Scientist: The target is a DUF520 family protein from the Terrabacteria group, possibly a single domain of it, and the design is a 78-residue minibinder.

Target sequence: MADSGFDVVSKINQTELDNAINQCSRELETRFDFKNTGINISKSEEKITITSETEERAKAVLEVFKEKLVRRSVSLKSIEVGKP

Starting binder: GVVLELEYFPYYSADFGDVKAMERLLKKVGKRSKEARELLEEIIKLVKSGEMSIEKVEKLVKKFNASNEDFEFRIRNN

Structure prediction before any mutation:
């Protein structure tokens, strides 16, 4: 067998992914139940990191982020959610 | 504090000669697309049976790429 292989490439729109993260981050800074709670969402390389004081708050942020992705027509199929 | 990490999937590679790598990719991609799972299962079947050829895989890949909106397979021939 030759050294041949294949690549699988996601059609995710990186610009809209970044926009969804920024939109989510702005909501975390302004929404009364999130602001001043030590919550953060950021992206580095291929990972998106949510930090918070509790698992409950981390899950709430995840739901806000998913909403931003859906509204920007970014497919959730290319995103895998890890455990806290 | 609590850290929740999400991994988004921009790109993966596997060699036809590395069945374990293809099986690991099958697990990752199969959660995300039934059509991609089926393509990978057929490729792995062909490799395991010794019946794989680039022409057969190209035909399967071309059919998949024509209709799938989430992923694209690209044959790499180094």
């Amino acid at each position: 067998m030759a050294d041949s292989g294949f690549d699988v490439v996601s059609k995710i729109n990186q610009t809209e992914l970044d926009n969804a993260i920024n939109q989510c981050s702005r909501e975390l800074e302004t929404r009364f139940d999130f602001k001043n709670t030590g919550i953060n969402i950021s992206k580095s390389e291929e990972k998106i990191t949510i930090t918070s004081e509790t698992e409950e708050r981390a899950k709430a942020v995840l739901e806000v982020f998913k909403e931003k992705l859906v509204r920007r027509s970014v497919s959730l199929k290319s995103i895998e959610v890890g455990k806290p | 504090g609590v850290v929740l990490e999400l991994e988004y999937f921009p790109y993966y590679s596997a060699d036809f000669g590395d069945v374990k790598a293809m099986e690991r990719l099958l697990k990752k991609v199969g959660k995300r697309s039934k059509e991609a799972r089926e393509l990978l299962e057929e490729i792995i079947k062909l490799v395991k049976s010794g019946e794989m050829s680039i022409e057969k895989v190209e035909k399967l890949v071309k059919k998949f790429n024509a209709s799938n909106e989430d992923f694209e397979f690209r044959i790499r021939n180094n």

Where does the binder sit?

Colleague: Its strands pair with the target's. The first runs between the target strands carrying Ile48 and Glu80, while the second and third flank the target's N-terminal strand, which carries Phe6 and Val8. Every structure and outcome here is predicted, and none is measured.

Scientist: Call the best binder so far the reference. Is the binder variant L40N+I75V likely to hurt the interaction?

Colleague: No, predicted binding stays about the same, so the starting design remains the reference. In the binder's second helix, Asn40 lies against target Phe6 as leucine does, and binder Ile43 now reaches that ring too, perhaps offsetting the added polarity. Position 75, in the third strand, only grazes the target with either side chain.

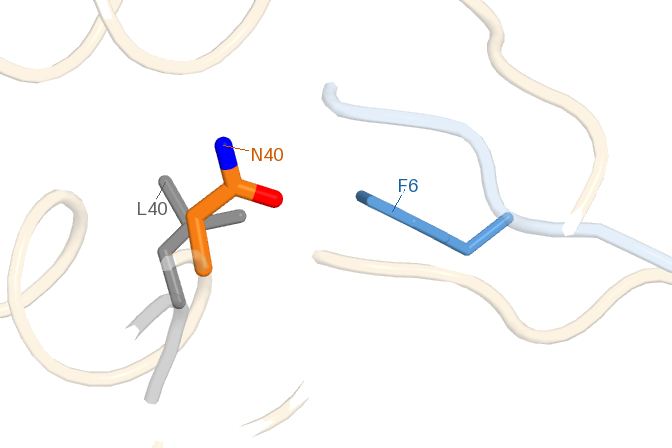
L40N beside target Phe6, with the old side chain gray, the new one orange and the target blue. Each close-up shows one of several predicted models, with close polar atoms joined by dashes; the text follows the consensus of the predictions, so the two can differ.

Scientist: What's the verdict on Y8N?

Colleague: Unfavourable, with far weaker predicted binding. From a binder loop, Tyr8 spreads across target Gln14, Leu17, Lys43, Glu45, Glu46 and Ile48. Asparagine keeps hydrogen bonds to Gln14 and Glu46, but of that packing only Ile48 remains. Neighbouring binder Phe9 also loses its backbone bonds to the target. The ring probably both fills this site and steadies the loop.

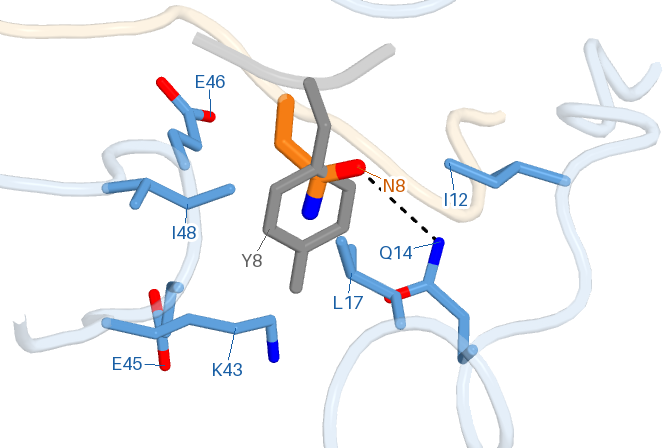
Y8N among target Gln14, Leu17, Lys43, Glu46 and Ile48.

Scientist: Claim: Y8W+M22L+E69K and the reference bind about equally. True or false?

Colleague: False; the variant is predicted to bind worse. Binder Trp8 keeps most of tyrosine's contacts and reaches target Ile12, but loses the hydrogen bond to target Gln14. Leu22, in the binder's first helix, still meets target Phe6, though binder Ala14 no longer packs there. Loop position 69 stays peripheral. Tryptophan may fit less well, but the mutations' effects can't be separated.

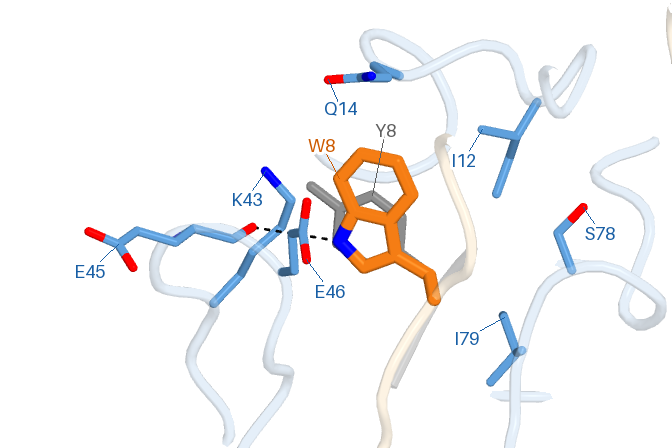
Y8W with target Ile12, Gln14, Lys43, Glu45 and Glu46.

Scientist: Is P10R likely to weaken the interaction?

Colleague: No, it is predicted to help, and it becomes the reference. Like proline, arginine in this loop pairs its backbone with target Ser10 and rests against target Glu46. Binder Phe9 gains packing with Ser10, while binder Asp70 loses a salt bridge to target Lys77. A freer backbone or a positive charge near Glu46 might help, but the contacts don't settle why.

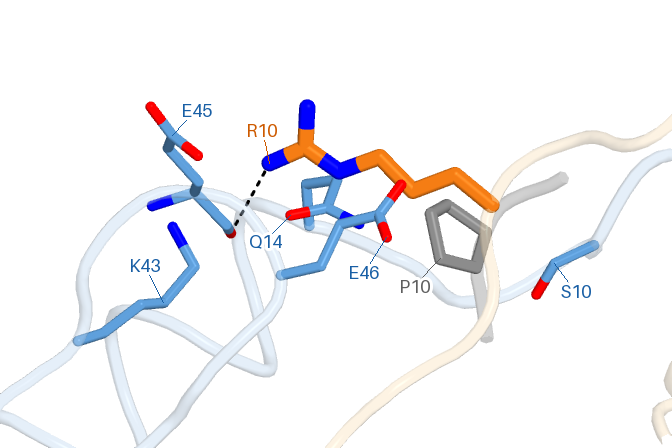
P10R near target Ser10, Gln14, Glu45 and Glu46.

Scientist: What's the verdict on L6K+S13A+A14R?

Colleague: Unfavourable: computed binding is much weaker. Leu6, in the binder's first strand, nestles among target Ile48, Ile50, Leu62, Phe65, Ile79 and Val81. Lysine abandons that pocket, plausibly because burying a charge is costly, and its backbone pairs with target Glu46 instead of Ile48. In the binder's second strand, Ala13 loses the hydrogen bond to target Asp7, and Arg14 the pairing with target Phe6. Any of these could contribute.

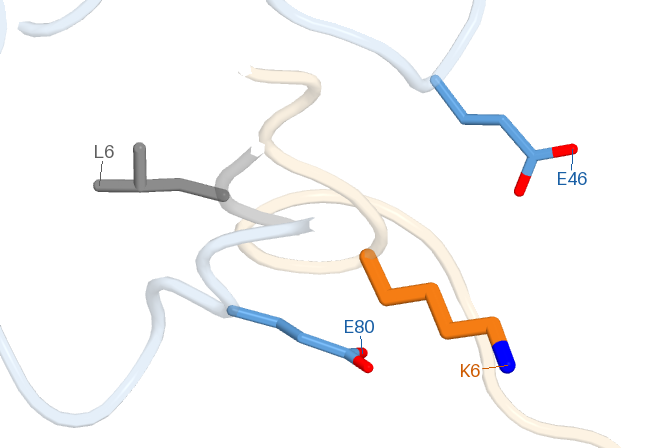
L6K near target Glu46 and Glu80, with the old binder laid onto the new pose.

Scientist: True or false: D15Y and the reference bind about equally.

Colleague: True, as modelled, so the reference stands. Asp15, in the binder's second strand, only skims the target. Tyrosine leans on target Asp3, but binder Tyr11 lets go of target Asp7, so gains and losses may cancel.

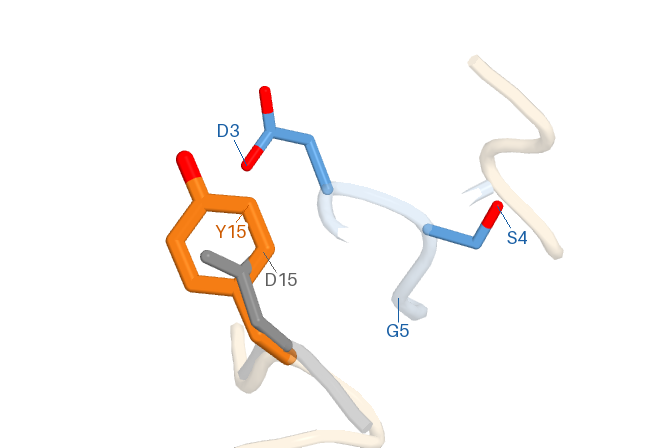
D15Y alongside target Asp3, Ser4 and Gly5.

Scientist: Would R32D+N78L hurt the interaction?

Colleague: Yes, it is predicted to. Arg32, in the binder's first helix, forms a salt bridge with target Glu80 and a hydrogen bond to the backbone of target Ser78. Aspartate trades both for contact with target Lys77. The binder's terminal Leu78 gains target Asp3, while binder Tyr8 loses hydrogen bonds. Reversing the charge near Glu80 is a plausible cause, though it isn't isolated.

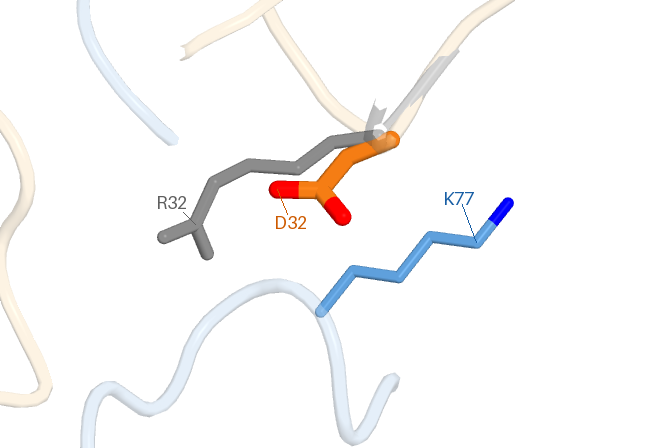
R32D beside target Lys77, with the old binder laid onto the new pose.

Scientist: And the verdict on L6N?

Colleague: Unfavourable, with a large drop in predicted binding. Asparagine keeps the backbone bond to target Ile48 and still touches target Ile79 and Val81, but loses side-chain contact with the pocket's Ile48, Ile50, Leu62 and Phe65. As a lone mutation, it suggests that strand pairing can't make up for a polar amide in this hydrophobic site.

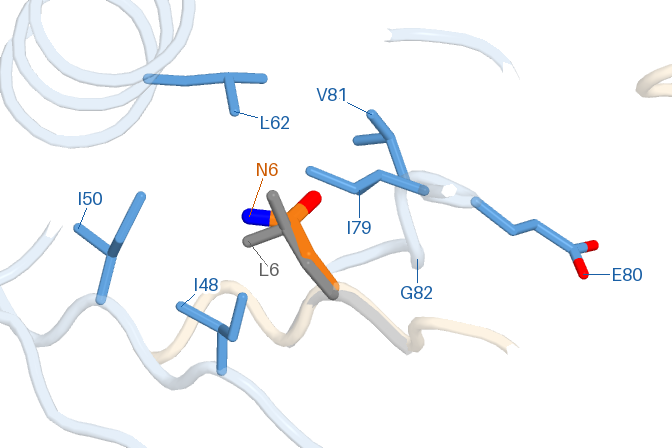
L6N among target Ile48, Ile50, Leu62, Ile79 and Val81.

Scientist: Claim: V2H+K31H+R32H binds about as well as the reference. True or false?

Colleague: False; modelled binding is worse. In the binder's first strand, His2 preserves valine's contacts with target Ser52, Thr54 and Glu55. However, binder Lys31 and Arg32 both form salt bridges with target Glu80, and the mostly neutral histidines form none, although His32 still touches it. Losing positive charge there is the likeliest explanation.

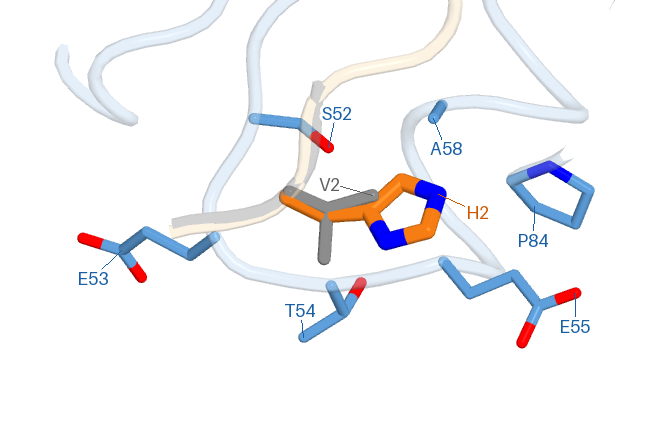
V2H near target Ser52, Thr54, Glu55 and Pro84.

Scientist: Is E5M+Y12H+F71M likely to hurt?

Colleague: No, binding is expected to improve, and all three mutations enter the reference. Each sits on a different binder strand. Met5 replaces a salt bridge to target Lys47 with packing, which lysine's long hydrocarbon stem allows. Binder His12 keeps the backbone pairing with target Val8, and binder Met71 keeps touching Val8 but leaves target Ser10. Binder Arg10 and Ser13 gain hydrogen bonds. No single mutation can take the credit.

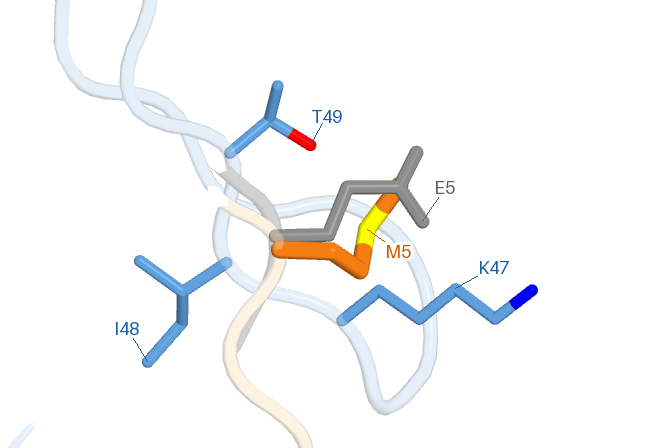
E5M beside target Lys47, Ile48 and Thr49.

Scientist: What's the verdict on S13M+F16N?

Colleague: Unfavourable: predicted binding is far weaker, and the variant can't be placed reliably on the target. In the reference, binder Ser13 hydrogen-bonds to target Asp7 and the Phe6 backbone, while Phe16, in the following binder loop, covers target Ser4, Gly5 and Phe6. Removing both hydroxyl and ring may loosen the hold on that strand, but the new contacts are unknown.

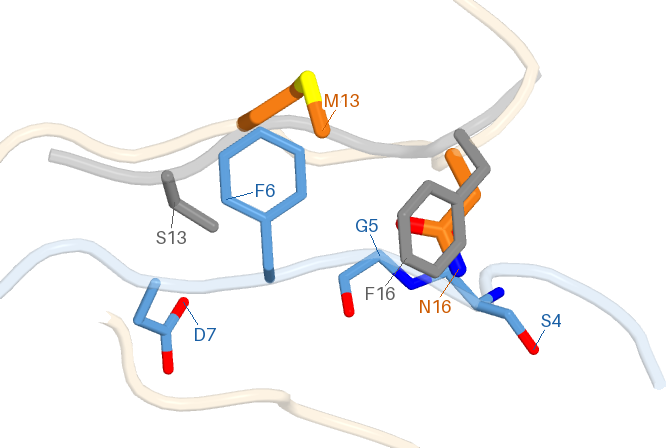
S13M+F16N near target Ser4, Gly5, Phe6 and Asp7, with the variant laid onto the earlier design's pose.

Scientist: Claim: L25M and the reference bind about equally. True or false?

Colleague: False; L25M is predicted to bind better and is carried forward. From the binder's first helix, leucine touches target Phe6, whereas methionine reaches target Val8 as well. Binder Ile43 also closes in on Phe6. The longer, flexible side chain probably covers this hydrophobic face more fully.

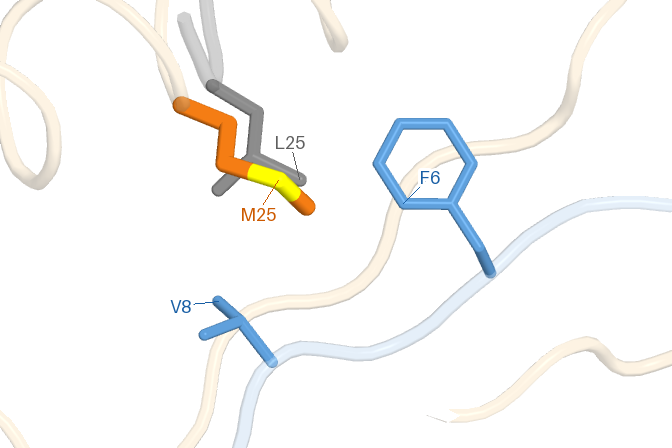
L25M with target Phe6 and Val8.

Scientist: Is E7T likely to harm the interaction?

Colleague: No, computed binding is about the same, and the reference keeps Glu7. Either residue in the first strand pairs its backbone with target Glu80. Threonine removes the like-charge encounter with Glu80, but another appears between binder Asp15 and target Asp3, possibly cancelling any benefit.

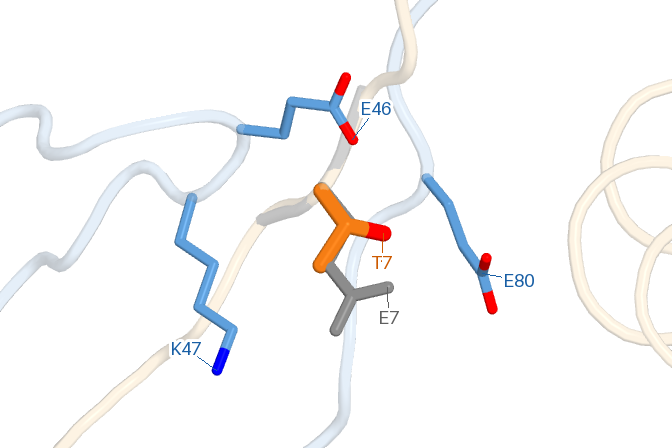
E7T near target Glu46, Lys47 and Glu80.

Scientist: What's the verdict on the reversion H12Y?

Colleague: Neutral. Predicted binding is essentially unchanged, so binder His12 stays. Both residues pair with the backbone of target Val8 and lay their rings against it. That suggests the earlier gain owes more to E5M, F71M or both than to Y12H.

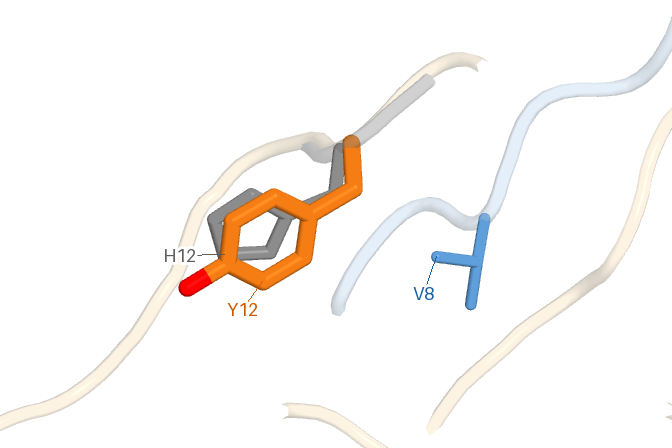
H12Y beside target Val8.

Scientist: True or false: L6I+I43V binds about as well as the reference.

Colleague: False; it binds better in the prediction and becomes the reference. Binder Ile6 keeps target Ile50, Leu62, Phe65 and Ile79, adding packing with Ile48 and giving up Val81. Val43, in the binder's second helix, still touches target Phe6. Isoleucine's branching may suit the pocket, though either mutation could be responsible. Binder Tyr8 loses its hydrogen bond to target Gln14, so that bond seems dispensable.

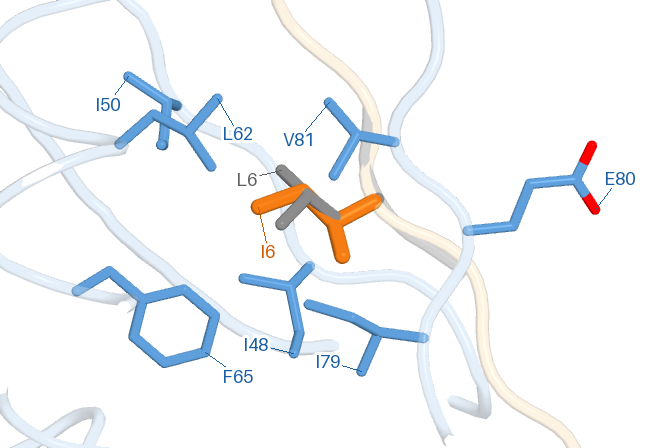
L6I among target Ile48, Ile50, Leu62, Phe65, Ile79 and Val81.

Scientist: Would I6A+D15Q hurt the interaction?

Colleague: Yes, weaker binding is predicted, so neither mutation is kept. Binder Ala6 retains its backbone pairing, but its methyl group reaches only target Val81. Binder Gln15 removes the like charge near target Asp3 while making little contact. An underfilled pocket probably outweighs that relief.

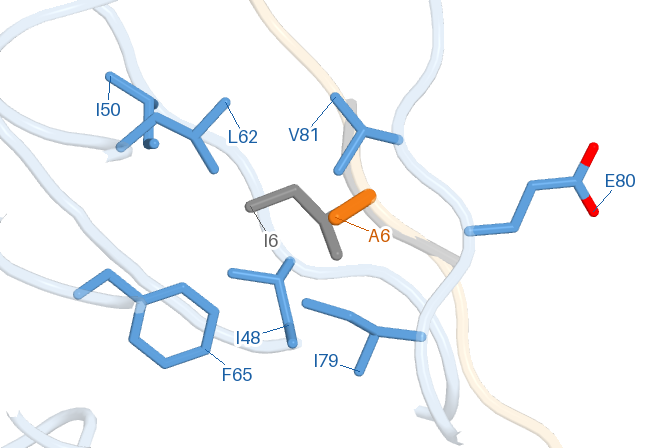
I6A among target Ile48, Ile50, Leu62, Phe65, Ile79 and Val81.

Scientist: Which design comes out best overall?

Colleague: The one carrying E5M+L6I+P10R+Y12H+L25M+I43V+F71M, which is predicted to bind far better than the start.

Final binder: GVVLMIEYFRYHSADFGDVKAMERMLKKVGKRSKEARELLEEVIKLVKSGEMSIEKVEKLVKKFNASNEDMEFRIRNN

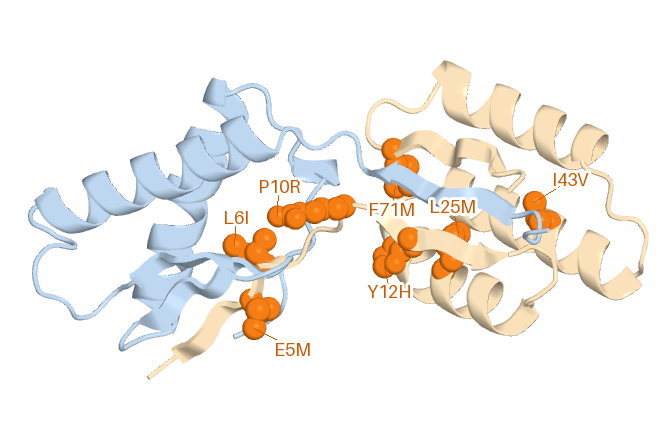
The whole final complex, target pale blue and binder pale orange, with side chains that differ from the start as orange spheres.

Scientist: So what does this target want from a binder?

Colleague: The predictions favour paired strands backed by well-fitted hydrophobic side chains. Binder position 6 suits isoleucine or leucine, filling the pocket around target Ile50, Leu62 and Phe65. Position 8 does best with tyrosine among the residues tried, and position 10 prefers arginine to proline. Target Phe6 and Val8 want nonpolar cover, with methionine at binder position 25 spanning both. On the less direct evidence of combined mutations, the predictions also favour binder Ser13 and Phe16 along the target's N-terminal strand, binder Arg32 facing target Glu80, and methionine at position 5, 71 or both.

They argue against a polar, charged or tiny side chain at binder position 6, losing the ring at 8, replacing 13 and 16 together, or removing the positive charge near target Glu80. Positions 7, 12 and 15 look more tolerant, since the lone mutations there leave predicted binding about the same.